Designing a nanobody against TFB5

The target, general transcription and DNA repair factor IIH subunit TFB5 from Sordariomycetes: MPRAIRGVLIECDPSIKSIIVNIDSKNHDYIIEDLDEERVVVKENMVALLKQKLEDRLKENLPPAQNQAPSEDEKDKNPTASQTQASPSPSP

The starting nanobody (VHH): QVQLQESGGGLVQPGGSLRLSCAASGDTFNLVEEGWYRQSPGKQRELVATIPLYGIIIHVYSVKGRFTISRENAKNAWYLQMNSLKPEDTGVYYCHAADRNHRESWGQGTQVTVSS

The two are predicted to dock like this:
């Protein structure tokens, strides 16, 4: 057990605070005191690791693109393709 | 490359105030964390306060309520307002920045001395 650990105060948006609490929930290695929804005191020696884990979590939540290929092609399911009608009606 | 230049250090009596400034120049678009560290004689450099990305502010607890870090994005500058200074705050204060490529930049250091 540590003898005395300096704390640092983190002030942040509540969504970021929730991520910090989630990171800490596994082993309770980071937080000394949870003050309110925007402030938390963490162990000074854990700040560098906490910042790294926060960055990793935030990268996970930032998709590089939301544009995906359209729906799956299921060639096995529909051998009776609908007619290949070519509708040449352009619309403005 | 980023160059950091500190100002605002000096000698002050206990209970007094100082405001440190850091100005960044060069390729500052890539900076993602700005802050202040200090080094007392015979000790390792320690965090005082930092603003990483994501709207977070981090202070060492011993300066809670006394020091305030702020950033002025338009000027690529950040500041440390130090109030209620104590002799144990004496040391060399360094501004610090990190970029997207995890490169760190440090200022040359400015002396803060709190003594009667």
């Amino acid at each position: 057990m540590p003898r005395a650990i300096r704390g640092v105060l983190i002030e942040c948006d509540p969504s970021i605070k929730s991520i910090i609490v989630n990171i800490d929930s596994k082993n309770h290695d980071y937080i000394i005191e949870d003050l309110d929804e925007e402030r938390v005191v963490v162990k000074e020696n854990m700040v560098a690791l906490l910042k790294q884990k926060l960055e990793d979590r935030l990268k996970e939540n930032l998709p590089p693109a939301q544009n995906q290929a359209p729906s799956e092609d299921e060639k096995d399911k529909n051998p009776t393709a609908s007619q290949t009608q070519a509708s040449p009606s352009p619309s403005p | 490359q980023v160059q950091l230049q500190e100002s605002g250090g000096g000698l002050v009596q206990p209970g007094g105030s100082l405001r440190l400034s850091c100005a960044a120049s060069g390729d500052t678009f890539n900076l993602v964390e700005e802050g202040w560290y200090r080094q007392s004689p015979g000790k390792q450099r320690e965090l005082v306060a930092t603003i990483p990305l994501y709207g977070i502010i981090i202070h060492v607890y011993s300066v809670k309520g006394r020091f305030t870090i702020s950033r002025e994005n338009a000027k690529n500058a950040w500041y440390l307002q130090m109030n209620s200074l104590k002799p144990e705050d004496t040391g060399v204060y360094y501004c610090h920045a990190a970029d997207r490529n995890h490169r760190e930049s440090w200022g040359q250091g400015t002396q803060v001395t709190v003594s009667s």

The site on the target combines strands (G7 to E11, L35, R39, V41), helical residues (I16, E44, V47, K51, L54, E55, L58) and loop residues (R6, C12, L62). Both chains are numbered sequentially, without an antibody numbering scheme. Every structure and binding effect described here is computed, and none is measured. Each variant is made from the current lead, the best design so far, and compared with it. The first lead is the starting nanobody, which the model cannot place reliably on the target.

1. What happens when CDR1 of the binder takes the mutation E33R? The variant is inferior by the score. A negative side chain becomes a longer, positive one, but neither design has a dependable pose, so no contact can explain the decline. E33 stays.

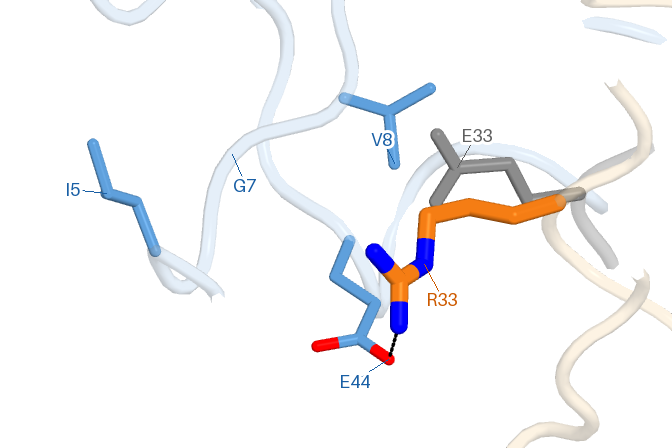
E33R near target V8 and E44, with the old side chain in gray, the new one in orange and target residues in blue. These views use one predicted model apiece and draw its polar contacts as dashes; the text follows the consensus of the predictions, so the two can differ.

2. How does G55F in CDR2 fare? It is predicted to be harmful and is dropped. Phenylalanine adds a bulky ring and restricts the backbone more than glycine does. Either could matter, but the binding position remains uncertain.

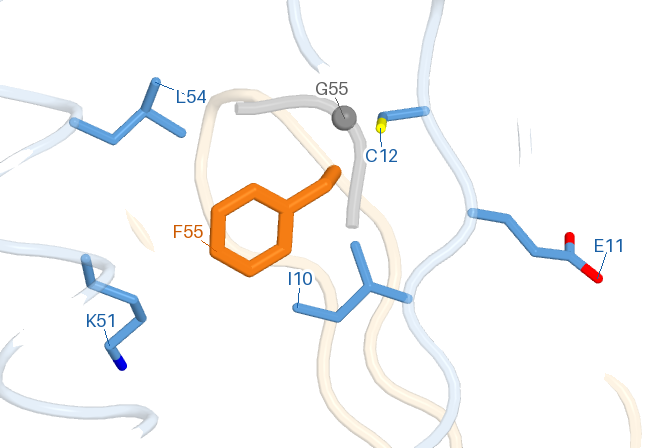
G55F with target I10, E11, C12, K51 and L54.

3. What about E33D in CDR1 together with G55P and I56D in CDR2? The combination is predicted to be damaging. It shortens an acid, stiffens the loop and replaces a hydrophobic residue with a charged one. No reliable complex emerges to tell these effects apart, and the starting design remains the lead.

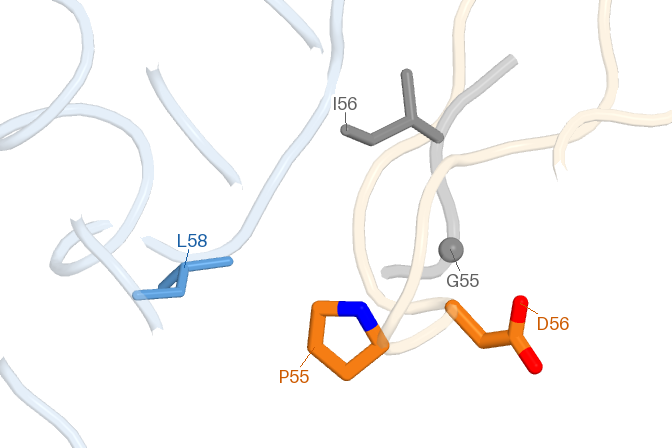
I56D and G55P with target L58.

4. How does the binder respond to I58R in CDR2? By the score, this variant is inferior. A compact hydrophobic side chain gives way to a flexible, charged one, with no trustworthy contacts before or after to show why that costs anything. I58 is retained.

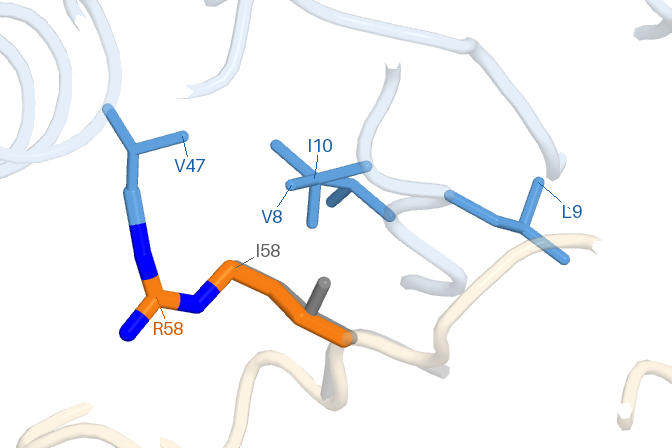
I58R with target V8, L9, I10 and V47.

5. What follows from combining E33D in CDR1 with G55Q and I58Q in CDR2? The set is predicted to be harmful and is discarded. CDR2 gains polar amides, but the nanobody still has no settled placement, and no single mutation can be blamed.

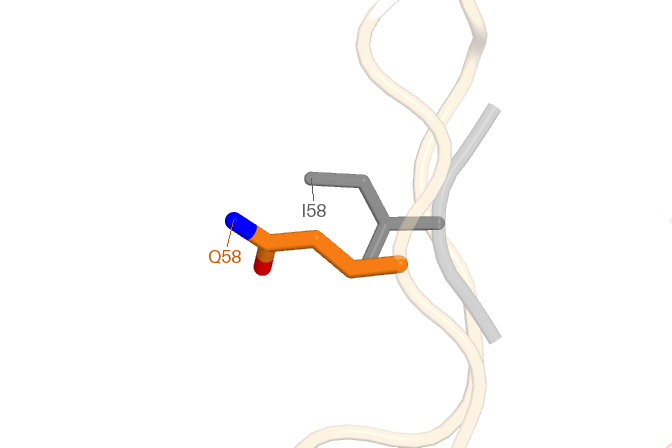
I58Q, with no target residue near enough to draw.

6. What do V32T in CDR1, L53Q in CDR2 and A98V in CDR3 do together? They are predicted to be advantageous, and the variant becomes the current lead. The nanobody now has a credible pose. Yet T32 and V98 make no consistent contact with the target, and Q53 only grazes target E55. The effect may be indirect, perhaps through loop shape, and the credit belongs to the group.

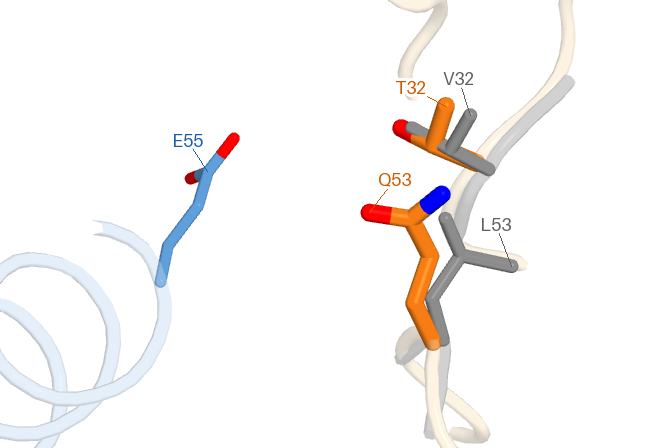
L53Q and V32T with target E55.

7. What is the effect of G55A in CDR2? It is predicted to be very damaging. In the lead, G55 lightly brushes target E11 and C12; with just a methyl group added, the pose becomes unreliable. The loop may need glycine's small size or backbone freedom, which would also fit the earlier results with phenylalanine, proline and glutamine. G55 stays.

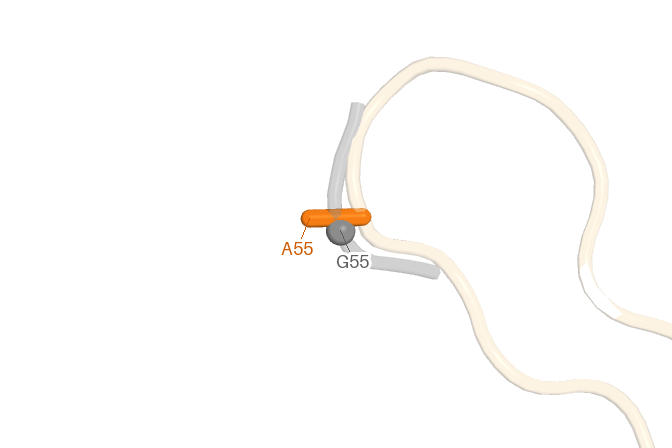
G55A, with no target residue within drawing range.

8. How do G55F and I57T in CDR2 fare alongside H102G in CDR3? The variant is far inferior by the score and is set aside. The lead's I57 forms a backbone hydrogen bond with target E11, and its H102 skims target E55, but the variant has no dependable placement. Threonine could in principle make the same backbone bond. Losing G55 is a plausible cause, given variant 7, though it is not isolated here.

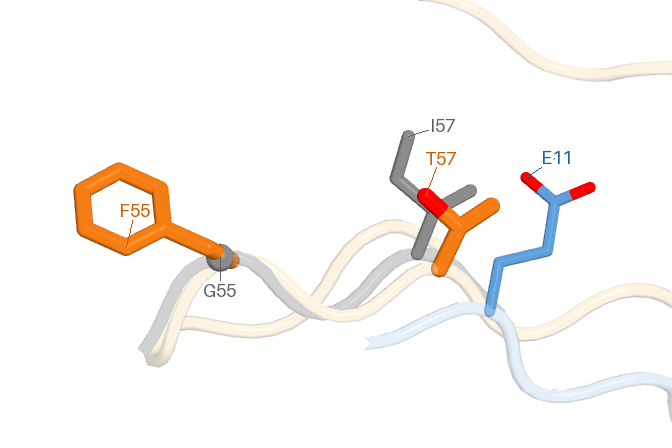
I57T and G55F with target E11.

9. What does Q53I do in CDR2? This mutation is predicted to be strongly harmful, so Q53 is kept. The model can no longer position the nanobody with confidence, a larger effect than glutamine's faint contact with target E55 explains. Since the starting design, with leucine here, also lacked a clear pose, a polar side chain may suit this position better than a hydrophobic one.

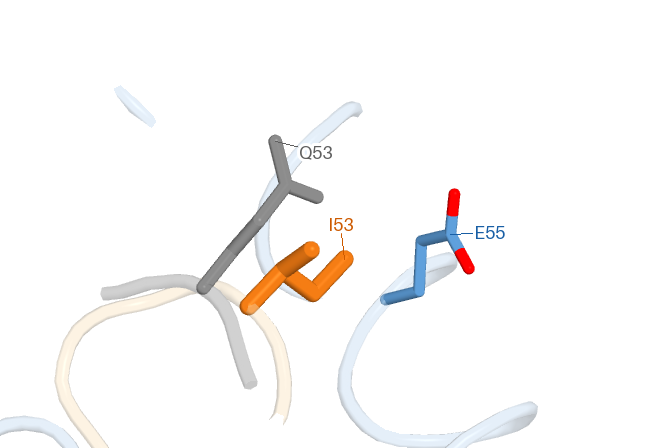
Q53I with target E55.

10. What comes of E33L in CDR1 with Y54T and I57V in CDR2? Together they are predicted to be highly damaging, and the lead is unchanged. In the lead, E33 forms a salt bridge with target K51, Y54 rests against target L58, and I57 bonds through its backbone to target E11. The variant has no reliable pose. Leucine cannot form a salt bridge and threonine offers much less surface than tyrosine, so either loss could contribute.

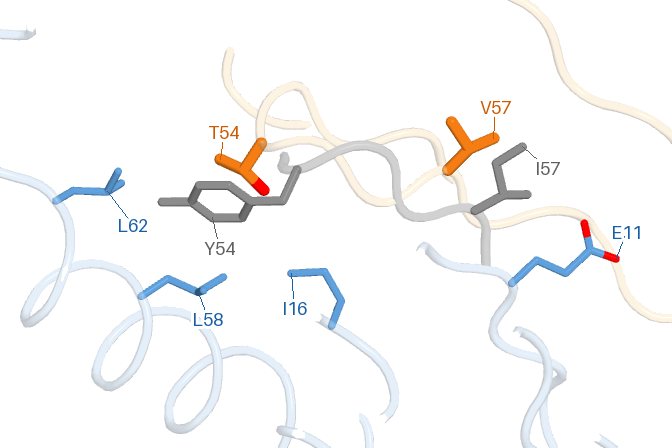
I57V and Y54T, laid onto the earlier design's pose, with target E11, I16, L58 and L62.

11. How does P52L in CDR2 turn out? The variant is far superior by the score and takes over as the current lead. P52 had no persistent target contact, whereas L52 lies against target K51, and binder I58 gives up its own contact with that lysine. Lysine has a long hydrocarbon stem beneath its charged tip, which leucine probably covers well. Removing proline's backbone constraint may also help.

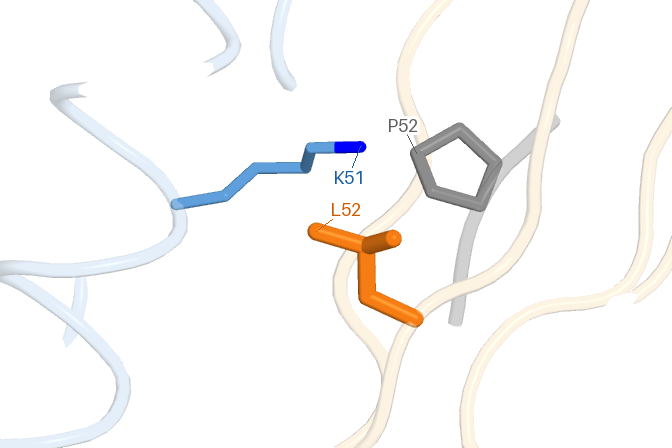
P52L with target K51.

12. What happens with I56R in CDR2? It is predicted to be severely damaging and is not kept. I56 nestles against target C12 and I16, and with arginine the pose is no longer dependable. A long, charged side chain is presumably a poor match for this hydrophobic patch.

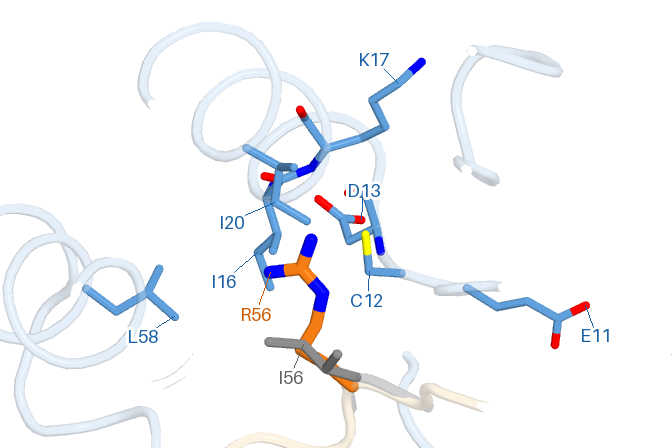
I56R, laid onto the earlier design's pose, with target residues including C12, D13, I16 and K17.

13. What is the result of E33K in CDR1 with Q53K and H59M in CDR2? By the score, the variant is far inferior, and the lead stands. E33 both lay against target K51 and formed a salt bridge with it, whereas K33 puts a positive charge beside it. K53 grazes target E55 as glutamine did. M59 keeps the backbone hydrogen bond to target L9 and adds packing there, while binder K64 gains contact with target L35. Charge repulsion is the likeliest cause of the decline, though the mutations are not separated.

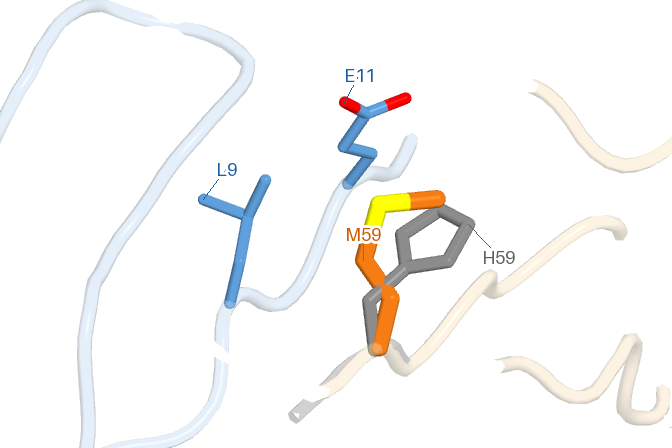
H59M with target L9 and E11.

14. What does I58L change in CDR2? It is predicted to be helpful, and this variant is the new lead. I58 sat against target V8; L58 sits against target I10 instead, and the binder's framework residue L47 picks up V8. Moving the side chain's branch point seems to let the binder cover more of the hydrophobic face of this strand, for which the earlier arginine and glutamine would be less suited.

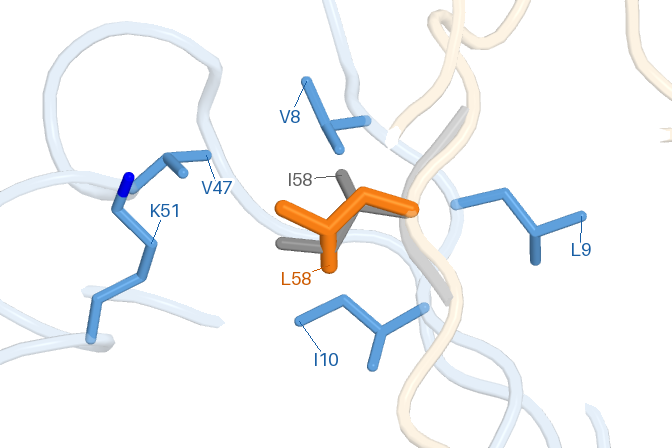
I58L with target V8, L9, I10, V47 and K51.

15. How does I56F in CDR2 compare? It is predicted to be very harmful, so I56 remains. The model loses confidence in the pose, including the fit against target C12 and I16. Phenylalanine is hydrophobic too, which suggests that size and shape matter here as well as polarity.

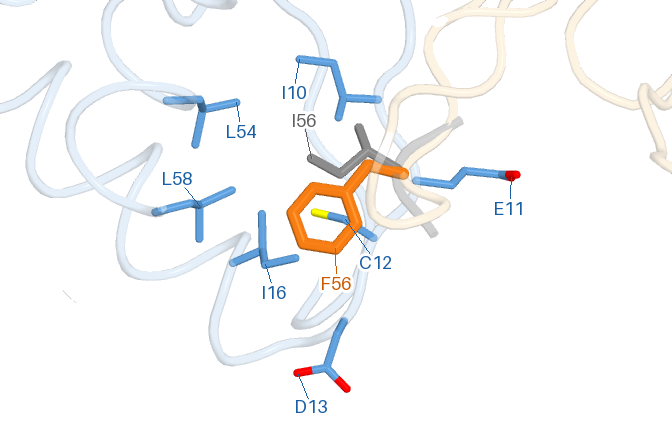
I56F, laid onto the earlier design's pose, with target residues including C12, I16, L54 and L58.

16. What follows from L52K in CDR2? The variant is inferior by the score, and L52 is retained. K52 still lies against target K51, but the pose shifts: binder L58 gains contact with target V8, and binder E33 loses its packing against K51. Lysine's stem can apparently stand in for part of leucine's surface, while its charge may be unwelcome beside another lysine.

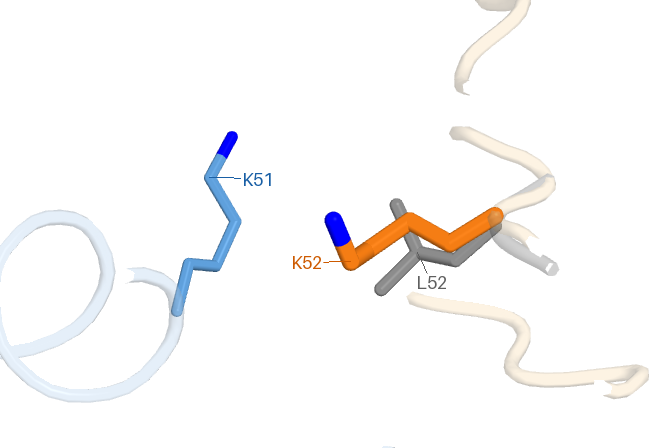
L52K with target K51, the old binder laid onto the new pose.

17. What do Y54Q, I56N and I57Y do together in CDR2? They are predicted to be highly damaging and are not adopted. In the lead, Y54 covers target L58 and L62, I56 meets target C12 and I16, and the I57 backbone bonds to target E11. The variant cannot be placed reliably. Putting polar amides at both hydrophobic contacts is a plausible reason, though the tyrosine at 57 may also contribute.

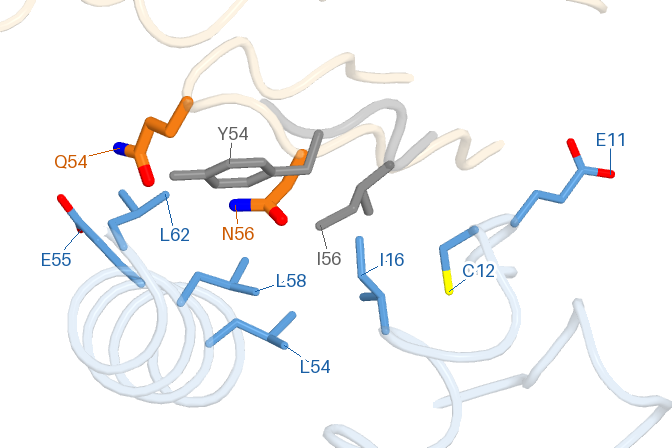
I56N and Y54Q, laid onto the earlier design's pose, with target residues including C12, I16, L58 and L62.

The best design overall is variant 14, which carries V32T, P52L, L53Q, I58L and A98V. It is far superior to the starting nanobody by the score, and its predicted interface is confident.

Its sequence: QVQLQESGGGLVQPGGSLRLSCAASGDTFNLTEEGWYRQSPGKQRELVATILQYGIILHVYSVKGRFTISRENAKNAWYLQMNSLKPEDTGVYYCHAVDRNHRESWGQGTQVTVSS

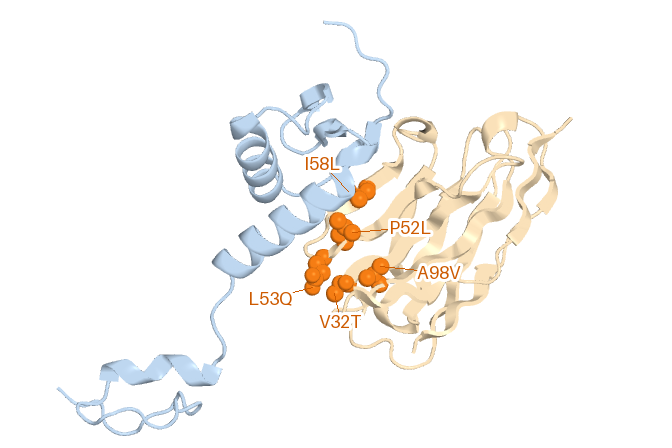
The whole final complex, with the target in pale blue, the binder in pale orange and side chains that differ from the start as orange spheres.

The predictions favor a binder that pairs with the target's strand, here through backbone hydrogen bonds from binder I57, H59 and Y61 to target E11, L9 and G7, respectively. Hydrophobic packing surrounds this pairing: binder L47 on target V8, L58 on I10, Y61 on G7 and V41, and the stem of K64 on L9. Target C12 and I16 appear to want a compact aliphatic residue such as binder I56, while target L58 and L62 take the ring of binder Y54, which is only ever mutated in combination. Target K51 is best served by an acid at binder position 33 and leucine at 52. Glycine at 55 and glutamine at 53 are favored despite their light contacts.

The predictions argue against positive charge beside target K51, any side chain at binder position 55, isoleucine at 53, and charged or bulky residues at 56. Like charges remain close together at binder E46 and target E44, and at binder K64 and target R39, but no variant tests whether relieving them would improve predicted binding.